# Recognizing an Aromatic Surface on a KsgA/Dim1 Methyltransferase

Aromatic rings and prolines offer few hydrogen bonds, so a binder must recognize them largely by shape while satisfying the polar backbone around them. This was the problem posed by a site on an alphaproteobacterial 16S ribosomal RNA methyltransferase of the KsgA/Dim1 family, where such residues lined a strand and its neighboring loops.

Target sequence: MANPKQLGALFPSSRALARAMAKCALEGLNSQEKILELGAGTGRFTQALIEAGIPEHRLICIEIDPNLGMYLKKKFPKAKIVLGNACALEEALKAEQLSMNIGVVVSGLPMLNFPDLVQKEILRGCFKVLKSKGQFLQFTYSPFTSIRSQCFPLEKTRKCWVFNNFPPATIWSYVLE

Starting binder, 63 residues: MEFELFFPPNDDDDEEVLKQFLKLLDKSVEKRRKNGIPVSKEAVEKYKKQMKEQFKKLQKEKQ

All structures and effects on binding here are presumably reasonable guesses from a computer model, not measured results.

The binder laid an N-terminal loop along the target's strand and two helices across the adjoining surface. Each mutant was built from and compared with the template, the best design up to that point. All mutations were in the binder; residues numbered above 63 belong to the target, and its lower-numbered residues are identified as they appear.

## Leucine 18 to tyrosine, phenylalanine 55 to leucine

Leu18 in the first helix and Phe55 in the second both touched the target's Phe144. The mutant was predicted to match the template, which was retained. Both replacements still met Phe144, suggesting that this ring accepted either aromatic or aliphatic neighbors.

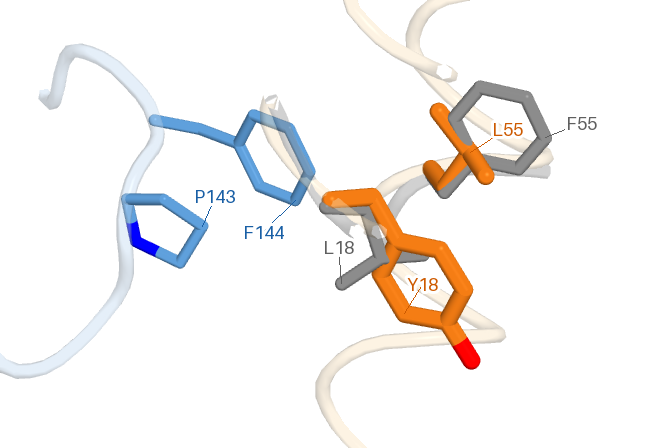
Leucine 18 to tyrosine and phenylalanine 55 to leucine near Pro143 and Phe144, with old side chains gray, new ones orange and target residues blue. Only one of the repeated predictions is pictured each time, with dashes for its possible hydrogen bonds; the description keeps to bonds found in a majority of the models.

## Leucine 24 to tyrosine, leucine 25 to isoleucine, tyrosine 47 to threonine

In the first helix, Leu24 touched Trp161 and Phe163, and Leu25 touched Phe166 and Pro168. Tyr47, in the second, covered Phe166 through Pro168 and hydrogen-bonded to the Tyr141 backbone. The computed effect was a reduction in binding. Tyr24 kept its partners, but Ile25 lost Phe166, and Thr47 lost both prolines and the hydrogen bond. Poorer coverage of this target loop was a plausible cause.

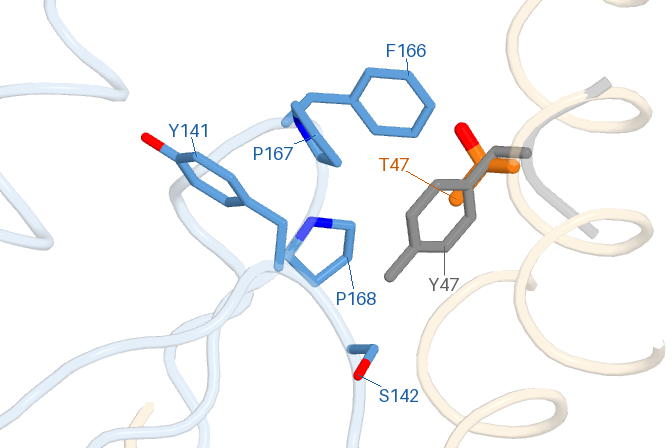
Tyrosine 47 to threonine beside target Tyr141, Phe166, Pro167 and Pro168.

## Methionine 51 to tryptophan, glutamine 54 to valine

From the second helix, Met51 touched Ser142, while Gln54 hydrogen-bonded to that serine and lay against Phe144. The mutations left the modelled hold far looser than the template's, and no reliable binding arrangement emerged. Valine cannot form a side-chain hydrogen bond, and tryptophan may have crowded the loop, but neither was tested alone.

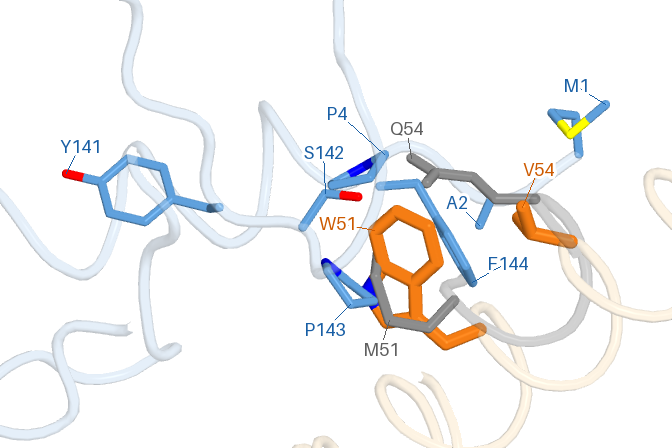
Methionine 51 to tryptophan and glutamine 54 to valine near target Ser142, Pro143 and Phe144.

## Glutamine 20 to tyrosine, leucine 25 to valine

Gln20 rested against Trp161, and Leu25 bridged Phe166 and Pro168. Predicted binding came out weaker than for the template. Tyr20 still touched Trp161, but Val25, like isoleucine before it, missed Phe166, perhaps because β-branched side chains lacked the reach. The binder also shifted, losing the backbone hydrogen bond between its Phe6 and Trp161.

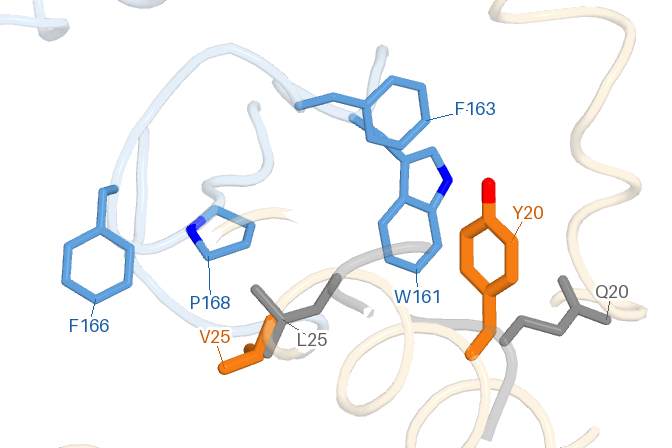
Leucine 25 to valine and glutamine 20 to tyrosine with target Trp161, Phe163, Phe166 and Pro168.

## Methionine 1 to histidine, phenylalanine 21 to leucine

The backbone of Met1 hydrogen-bonded to Asn164. Phe21, in the first helix, lay among Ser142, Pro143, Trp161, Phe163 and Pro168. Relative to the template, the mutant was predicted to be a far poorer binder. His1 made no lasting contact, Leu21 lost Ser142 and Pro168, and the binder moved. Leucine probably underfilled the space between the target's loops.

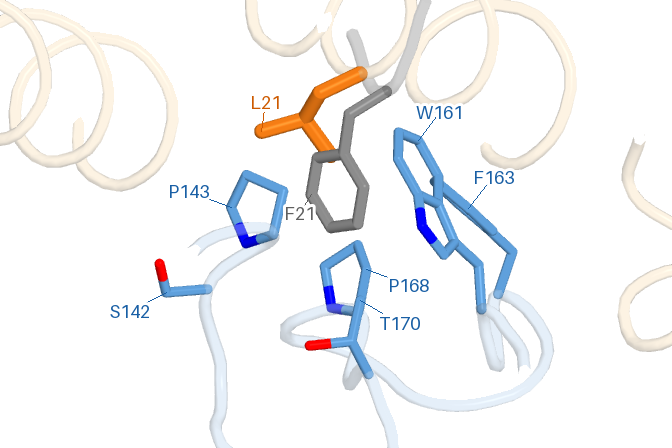
Phenylalanine 21 to leucine among target Ser142, Pro143, Trp161, Phe163 and Pro168.

## Asparagine 10 to alanine, leucine 58 to phenylalanine

Asn10, in the binder's loop, hydrogen-bonded to the Arg158 backbone, and Leu58, in the second helix, touched Phe144. The mutant was predicted to underperform the template by a wide margin. Ala10 lost the bond, although the first mutant had lost it harmlessly. Phe58 reached Thr145 as well as Phe144, while the binder's Gln54 left Phe144. Crowding was possible, but the contacts did not explain so large a drop.

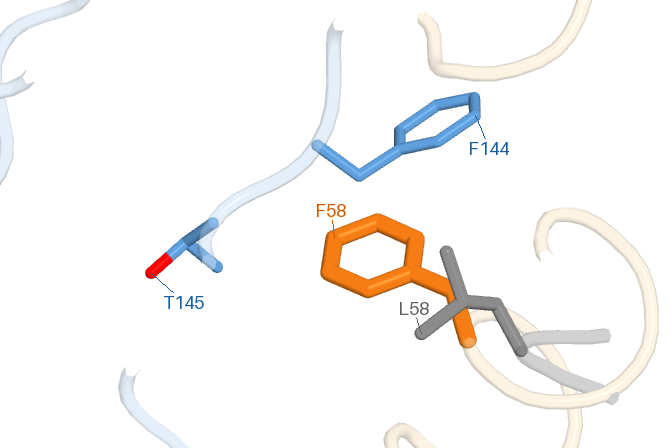
Leucine 58 to phenylalanine beside target Phe144 and Thr145.

## Leucine 25 to phenylalanine, methionine 51 to arginine, glutamine 54 to glutamate

Leu25 touched Phe166 and Pro168, Met51 touched Ser142, and Gln54 engaged Ser142 and Phe144. The computed effect on binding was an improvement, and this mutant became the template. Phe25 kept leucine's partners and added Pro167, while Arg51 and Glu54 preserved their predecessors' contacts. The binder's Glu4 also gained a backbone hydrogen bond with Phe163.

An aromatic face suits proline rings, and a carboxylate readily accepts a serine's hydrogen bond. Either could have helped, but the credit belonged to the mutations as a set.

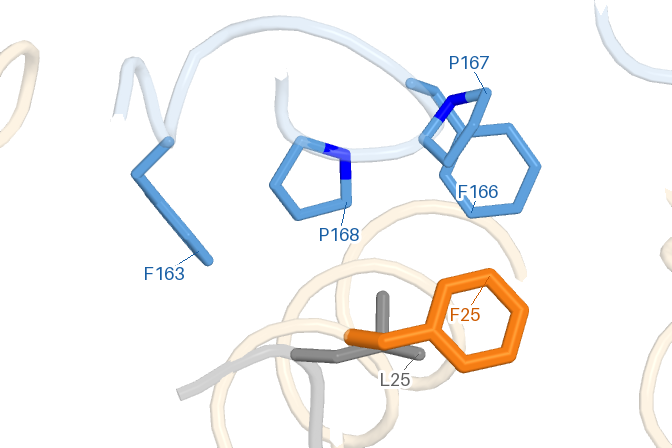
Leucine 25 to phenylalanine with target Phe163, Phe166, Pro167 and Pro168.

## Proline 8 to alanine, glutamine 20 to tyrosine, glutamate 61 to arginine

Pro8, in the loop, touched Arg158 and Trp161; Gln20 also met Trp161, and Glu61 had no regular partner. The mutations left the predicted hold looser than that of the new template. Ala8 and Tyr20 retained those contacts, Ala8 added Cys160, and Arg61 stayed free. The binder's Leu5 and Phe7 lost their strand contacts, though the cause was unclear. Tyr20 had now accompanied a decline twice.

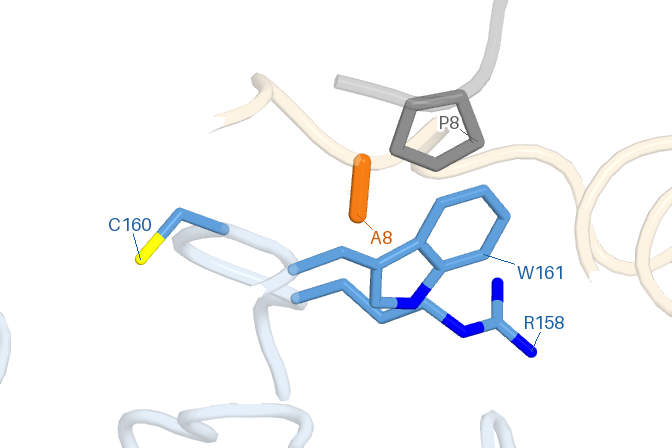
Proline 8 to alanine beside target Arg158, Cys160 and Trp161.

## Phenylalanine 21 to methionine, arginine 32 to tyrosine, glutamate 61 to asparagine

Phe21 spanned Ser142, Pro143, Trp161 and Pro168. Arg32, in the first helix, touched the target's Phe11 and Phe166, while Glu61 was unengaged. Modelled binding came out far weaker than for the template. Tyr32 formed hydrogen bonds to the target's Ser13 and the backbone of Asn164 and Asn165, and Asn61 remained free. Met21, however, lost Ser142 and Pro168 just as leucine had, again implicating the missing ring.

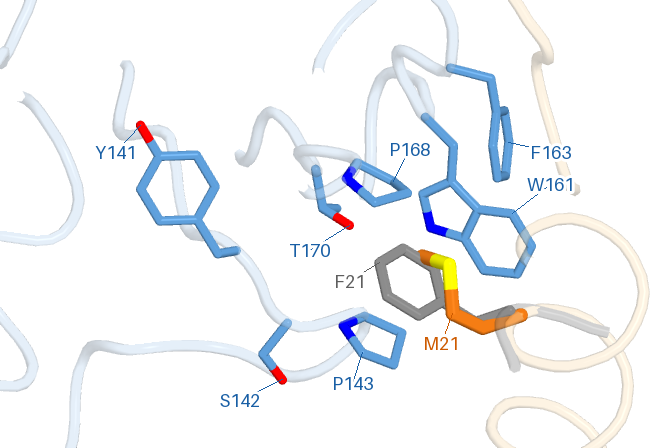
Phenylalanine 21 to methionine among target Ser142, Pro143, Trp161, Phe163 and Pro168.

## Leucine 5 to phenylalanine, arginine 32 to glutamate

Leu5 lay against Val162 on the target's strand, and Arg32 against the target's Phe11 and Phe166. The mutant was predicted to be a poorer binder than the template. Phe5 left Val162 for the target's helical Ala20, and Glu32 kept only Phe166. The ring may have fitted poorly beside the strand, or a carboxylate may have been unwelcome near an aromatic face.

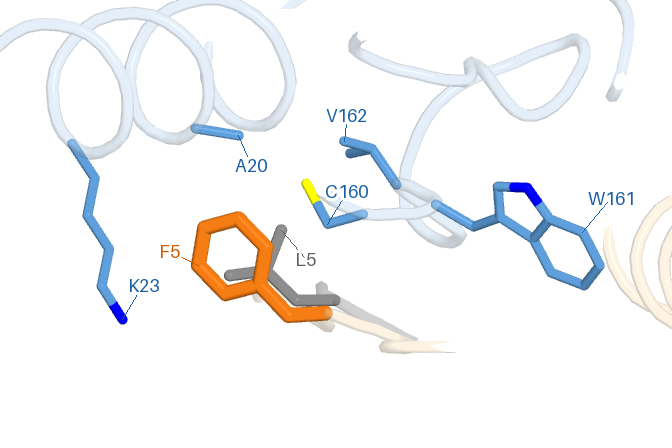
Leucine 5 to phenylalanine near target Ala20, Lys23 and Val162.

## Glutamate 4 to asparagine, proline 8 to methionine, phenylalanine 21 to asparagine

Glu4 paired its backbone with Phe163, Pro8 touched Arg158 and Trp161, and Phe21 reached from Trp161 to both target loops. The mutant fell far short of the template in predicted binding and could not be placed on the target with any certainty. A small polar amide in the largely nonpolar space around position 21 was the likeliest liability, although the other mutations may have contributed.

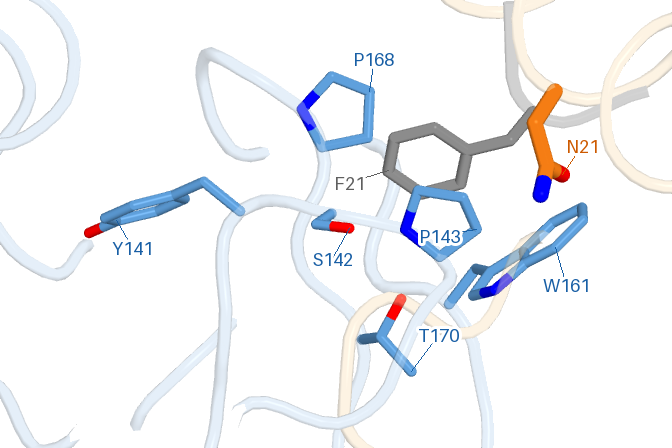
Phenylalanine 21 to asparagine, laid onto the template's pose, near target Pro143, Trp161 and Pro168.

## Phenylalanine 6 to tyrosine, phenylalanine 7 to glutamine, arginine 32 to isoleucine

Phe6 paired its backbone with Trp161 and touched both that residue and Phe163. Phe7 met Cys160, and Arg32 met the target's Phe11 and Phe166. The computed effect was neutral, and the template stood. Tyr6 kept the backbone bond and Phe163, Gln7 only grazed Arg158 and Lys159, and Ile32 moved to Asn164 and Asn165. Glu4 lost its backbone bond while the binder's Pro9 gained one to Arg158, so gains may have offset losses.

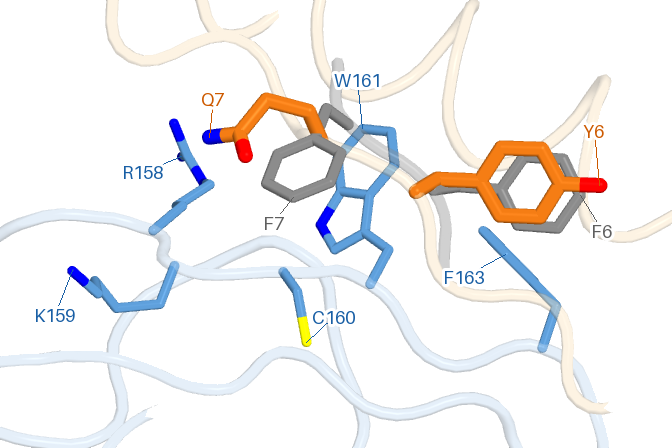
Phenylalanine 6 to tyrosine and phenylalanine 7 to glutamine along target Arg158 through Trp161 and Phe163.

## Glutamate 4 to aspartate, leucine 18 to isoleucine, arginine 51 to asparagine

Glu4 was backbone-bonded to Phe163, Leu18 touched Phe144, and Arg51 touched Ser142. The mutations loosened the modelled hold relative to the template. The binder shifted: Asp4 lost the bond and merely brushed the strand, Ile18 kept Phe144, and Asn51 traded Ser142 for Pro143. Aspartate and asparagine both favor extended backbones less than glutamate does, which might explain why both accompanied declines at position 4.

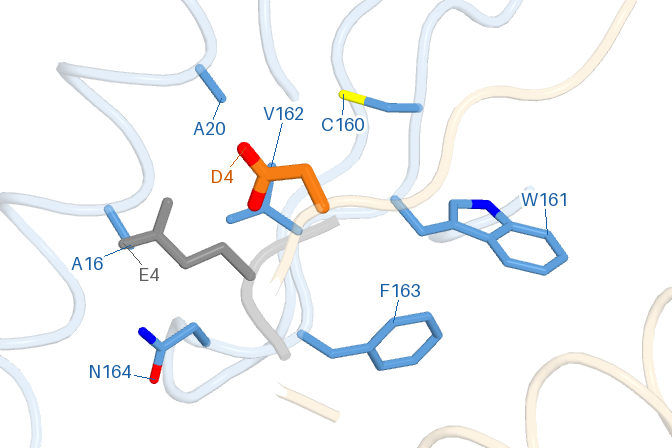
Glutamate 4 to aspartate near target Trp161, Val162, Phe163 and Asn164.

## Phenylalanine 6 to tyrosine, proline 8 to aspartate, arginine 32 to tryptophan

Phe6 and Pro8 lay along the strand around Trp161, and Arg32 touched the target's Phe11 and Phe166. Predicted binding came out about equal to that of the template, which was kept. In a shifted pose, Tyr6 lost its backbone bond and Asp8 disengaged. Trp32 kept arginine's partners, added Asn164 and Asn165, and hydrogen-bonded to Asn164, possibly compensating. Proline was evidently dispensable in this combination.

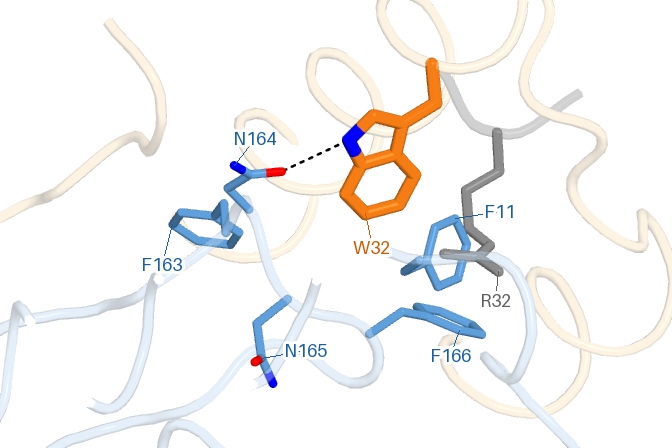
Arginine 32 to tryptophan beside target Phe11, Asn164, Asn165 and Phe166.

## Proline 8 to tyrosine, valine 17 to threonine, leucine 24 to methionine

Pro8 and the first helix's Val17 both touched Arg158 and Trp161, while Leu24 spanned Trp161, Phe163 and Pro168. The mutant was predicted to be a poorer binder than the template. Tyr8 preserved proline's contacts, but Thr17 lost Arg158 and Met24 retained only Phe163. A thinner nonpolar cover around Trp161 was a reasonable explanation.

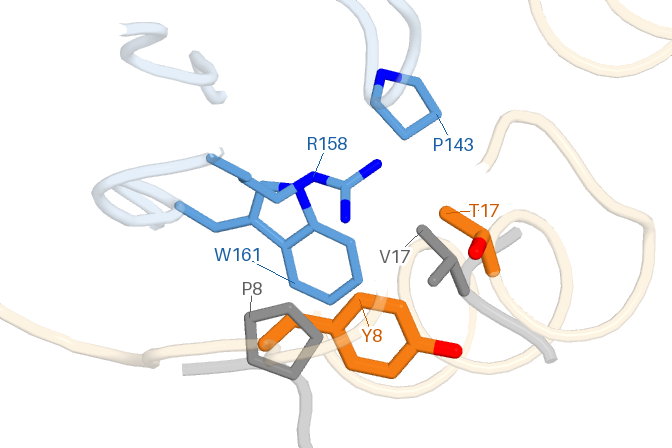
Proline 8 to tyrosine and valine 17 to threonine near target Pro143, Arg158 and Trp161.

## Glutamine 50 to serine, leucine 58 to methionine

In the second helix, Gln50 skimmed the target's Pro4, and Leu58 touched Phe144. The mutant underperformed the template in the prediction. Ser50 skimmed the target's Ala2 instead, and Met58 kept Phe144. Farther away, Leu24 lost Pro168 and Phe25 lost Pro167, but both had also happened in neutral mutants, so the contacts gave no clear reason.

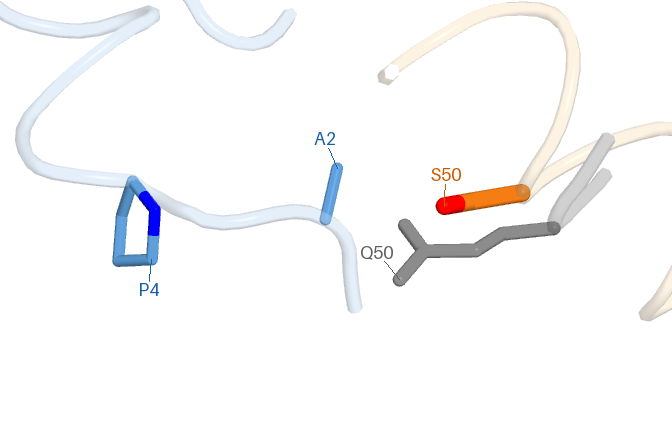
Glutamine 50 to serine near target Ala2 and Pro4.

## Phenylalanine 21 to leucine, leucine 24 to phenylalanine

Phe21 and Leu24, a helical turn apart, shared Trp161 and Pro168; Phe21 also reached Ser142 and Pro143, and Leu24 reached Phe163. The computed effect of exchanging them was a reduction in binding. Leu21 again lost Ser142 and Pro168, and Phe24 touched only Phe163. The composition was unchanged, so the placement of the ring apparently mattered.

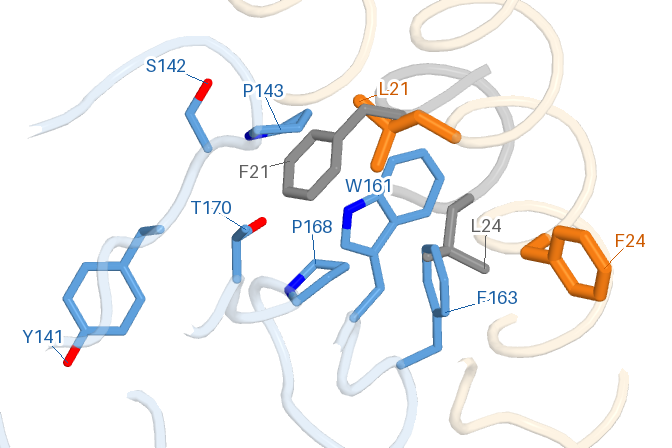
Phenylalanine 21 to leucine and leucine 24 to phenylalanine with target Pro143, Trp161, Phe163 and Pro168.

## Phenylalanine 3 to aspartate, phenylalanine 6 to tyrosine

Phe3, near the binder's N-terminus, made only glancing contact with Asn164. Phe6 was backbone-bonded to Trp161 and lay against it and Phe163. The mutations left the predicted hold tighter than the template's and were carried forward. Asp3 had no persistent partner, and Tyr6 preserved all of phenylalanine's contacts, so no new interaction explained the gain. Tyr6 had appeared in neutral mutants before; replacing a little-used hydrophobic ring with a charge may have helped, but was not tested alone.

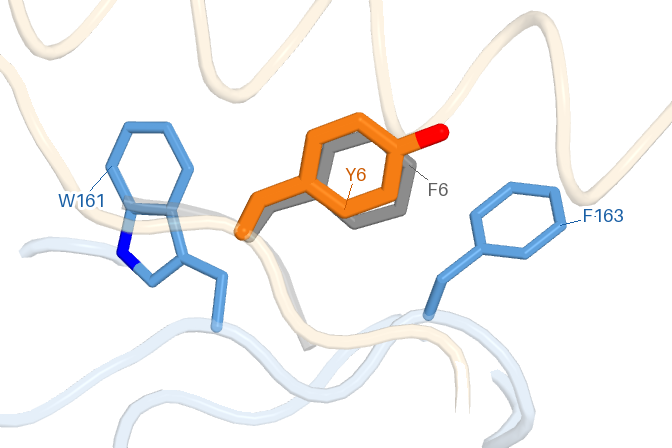
Phenylalanine 6 to tyrosine beside target Trp161 and Phe163.

## What the site asked of a binder

The last mutant was the best design overall and was predicted to bind far better than the starting one, in a confidently modelled complex. It carried Asp3, Tyr6, Phe25, Arg51 and Glu54.

Final sequence: MEDELYFPPNDDDDEEVLKQFLKLFDKSVEKRRKNGIPVSKEAVEKYKKQRKEEFKKLQKEKQ

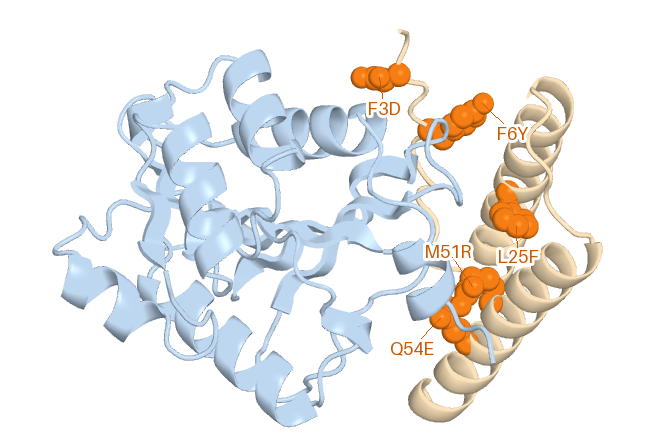
The final complex, with the target pale blue, the binder pale orange and side chains that differ from the start as orange spheres.

The predictions favored a nonpolar first helix, with Phe21 reaching Pro143, Trp161 and Pro168, Leu24 beside it, and Phe25 covering Phe166 through Pro168. Along the target's strand they favored backbone pairing through Glu4 and an aromatic residue 6, with leucine at 5. On the second helix they favored Tyr47 bonded to the Tyr141 backbone, a long side chain at 51 and a hydrogen-bonding one at 54 beside Ser142. Leu18, Phe55 and Leu58 supplied nonpolar company for Phe144.

Positions 7 and 32 tolerated some variety, and position 3 needed no ring. The modelled results argued most consistently against giving up Phe21. They also discouraged β-branching at 25, tyrosine at 20, shorter side chains at 4 and replacement of Leu24 or Leu58, though each was tested only alongside other mutations.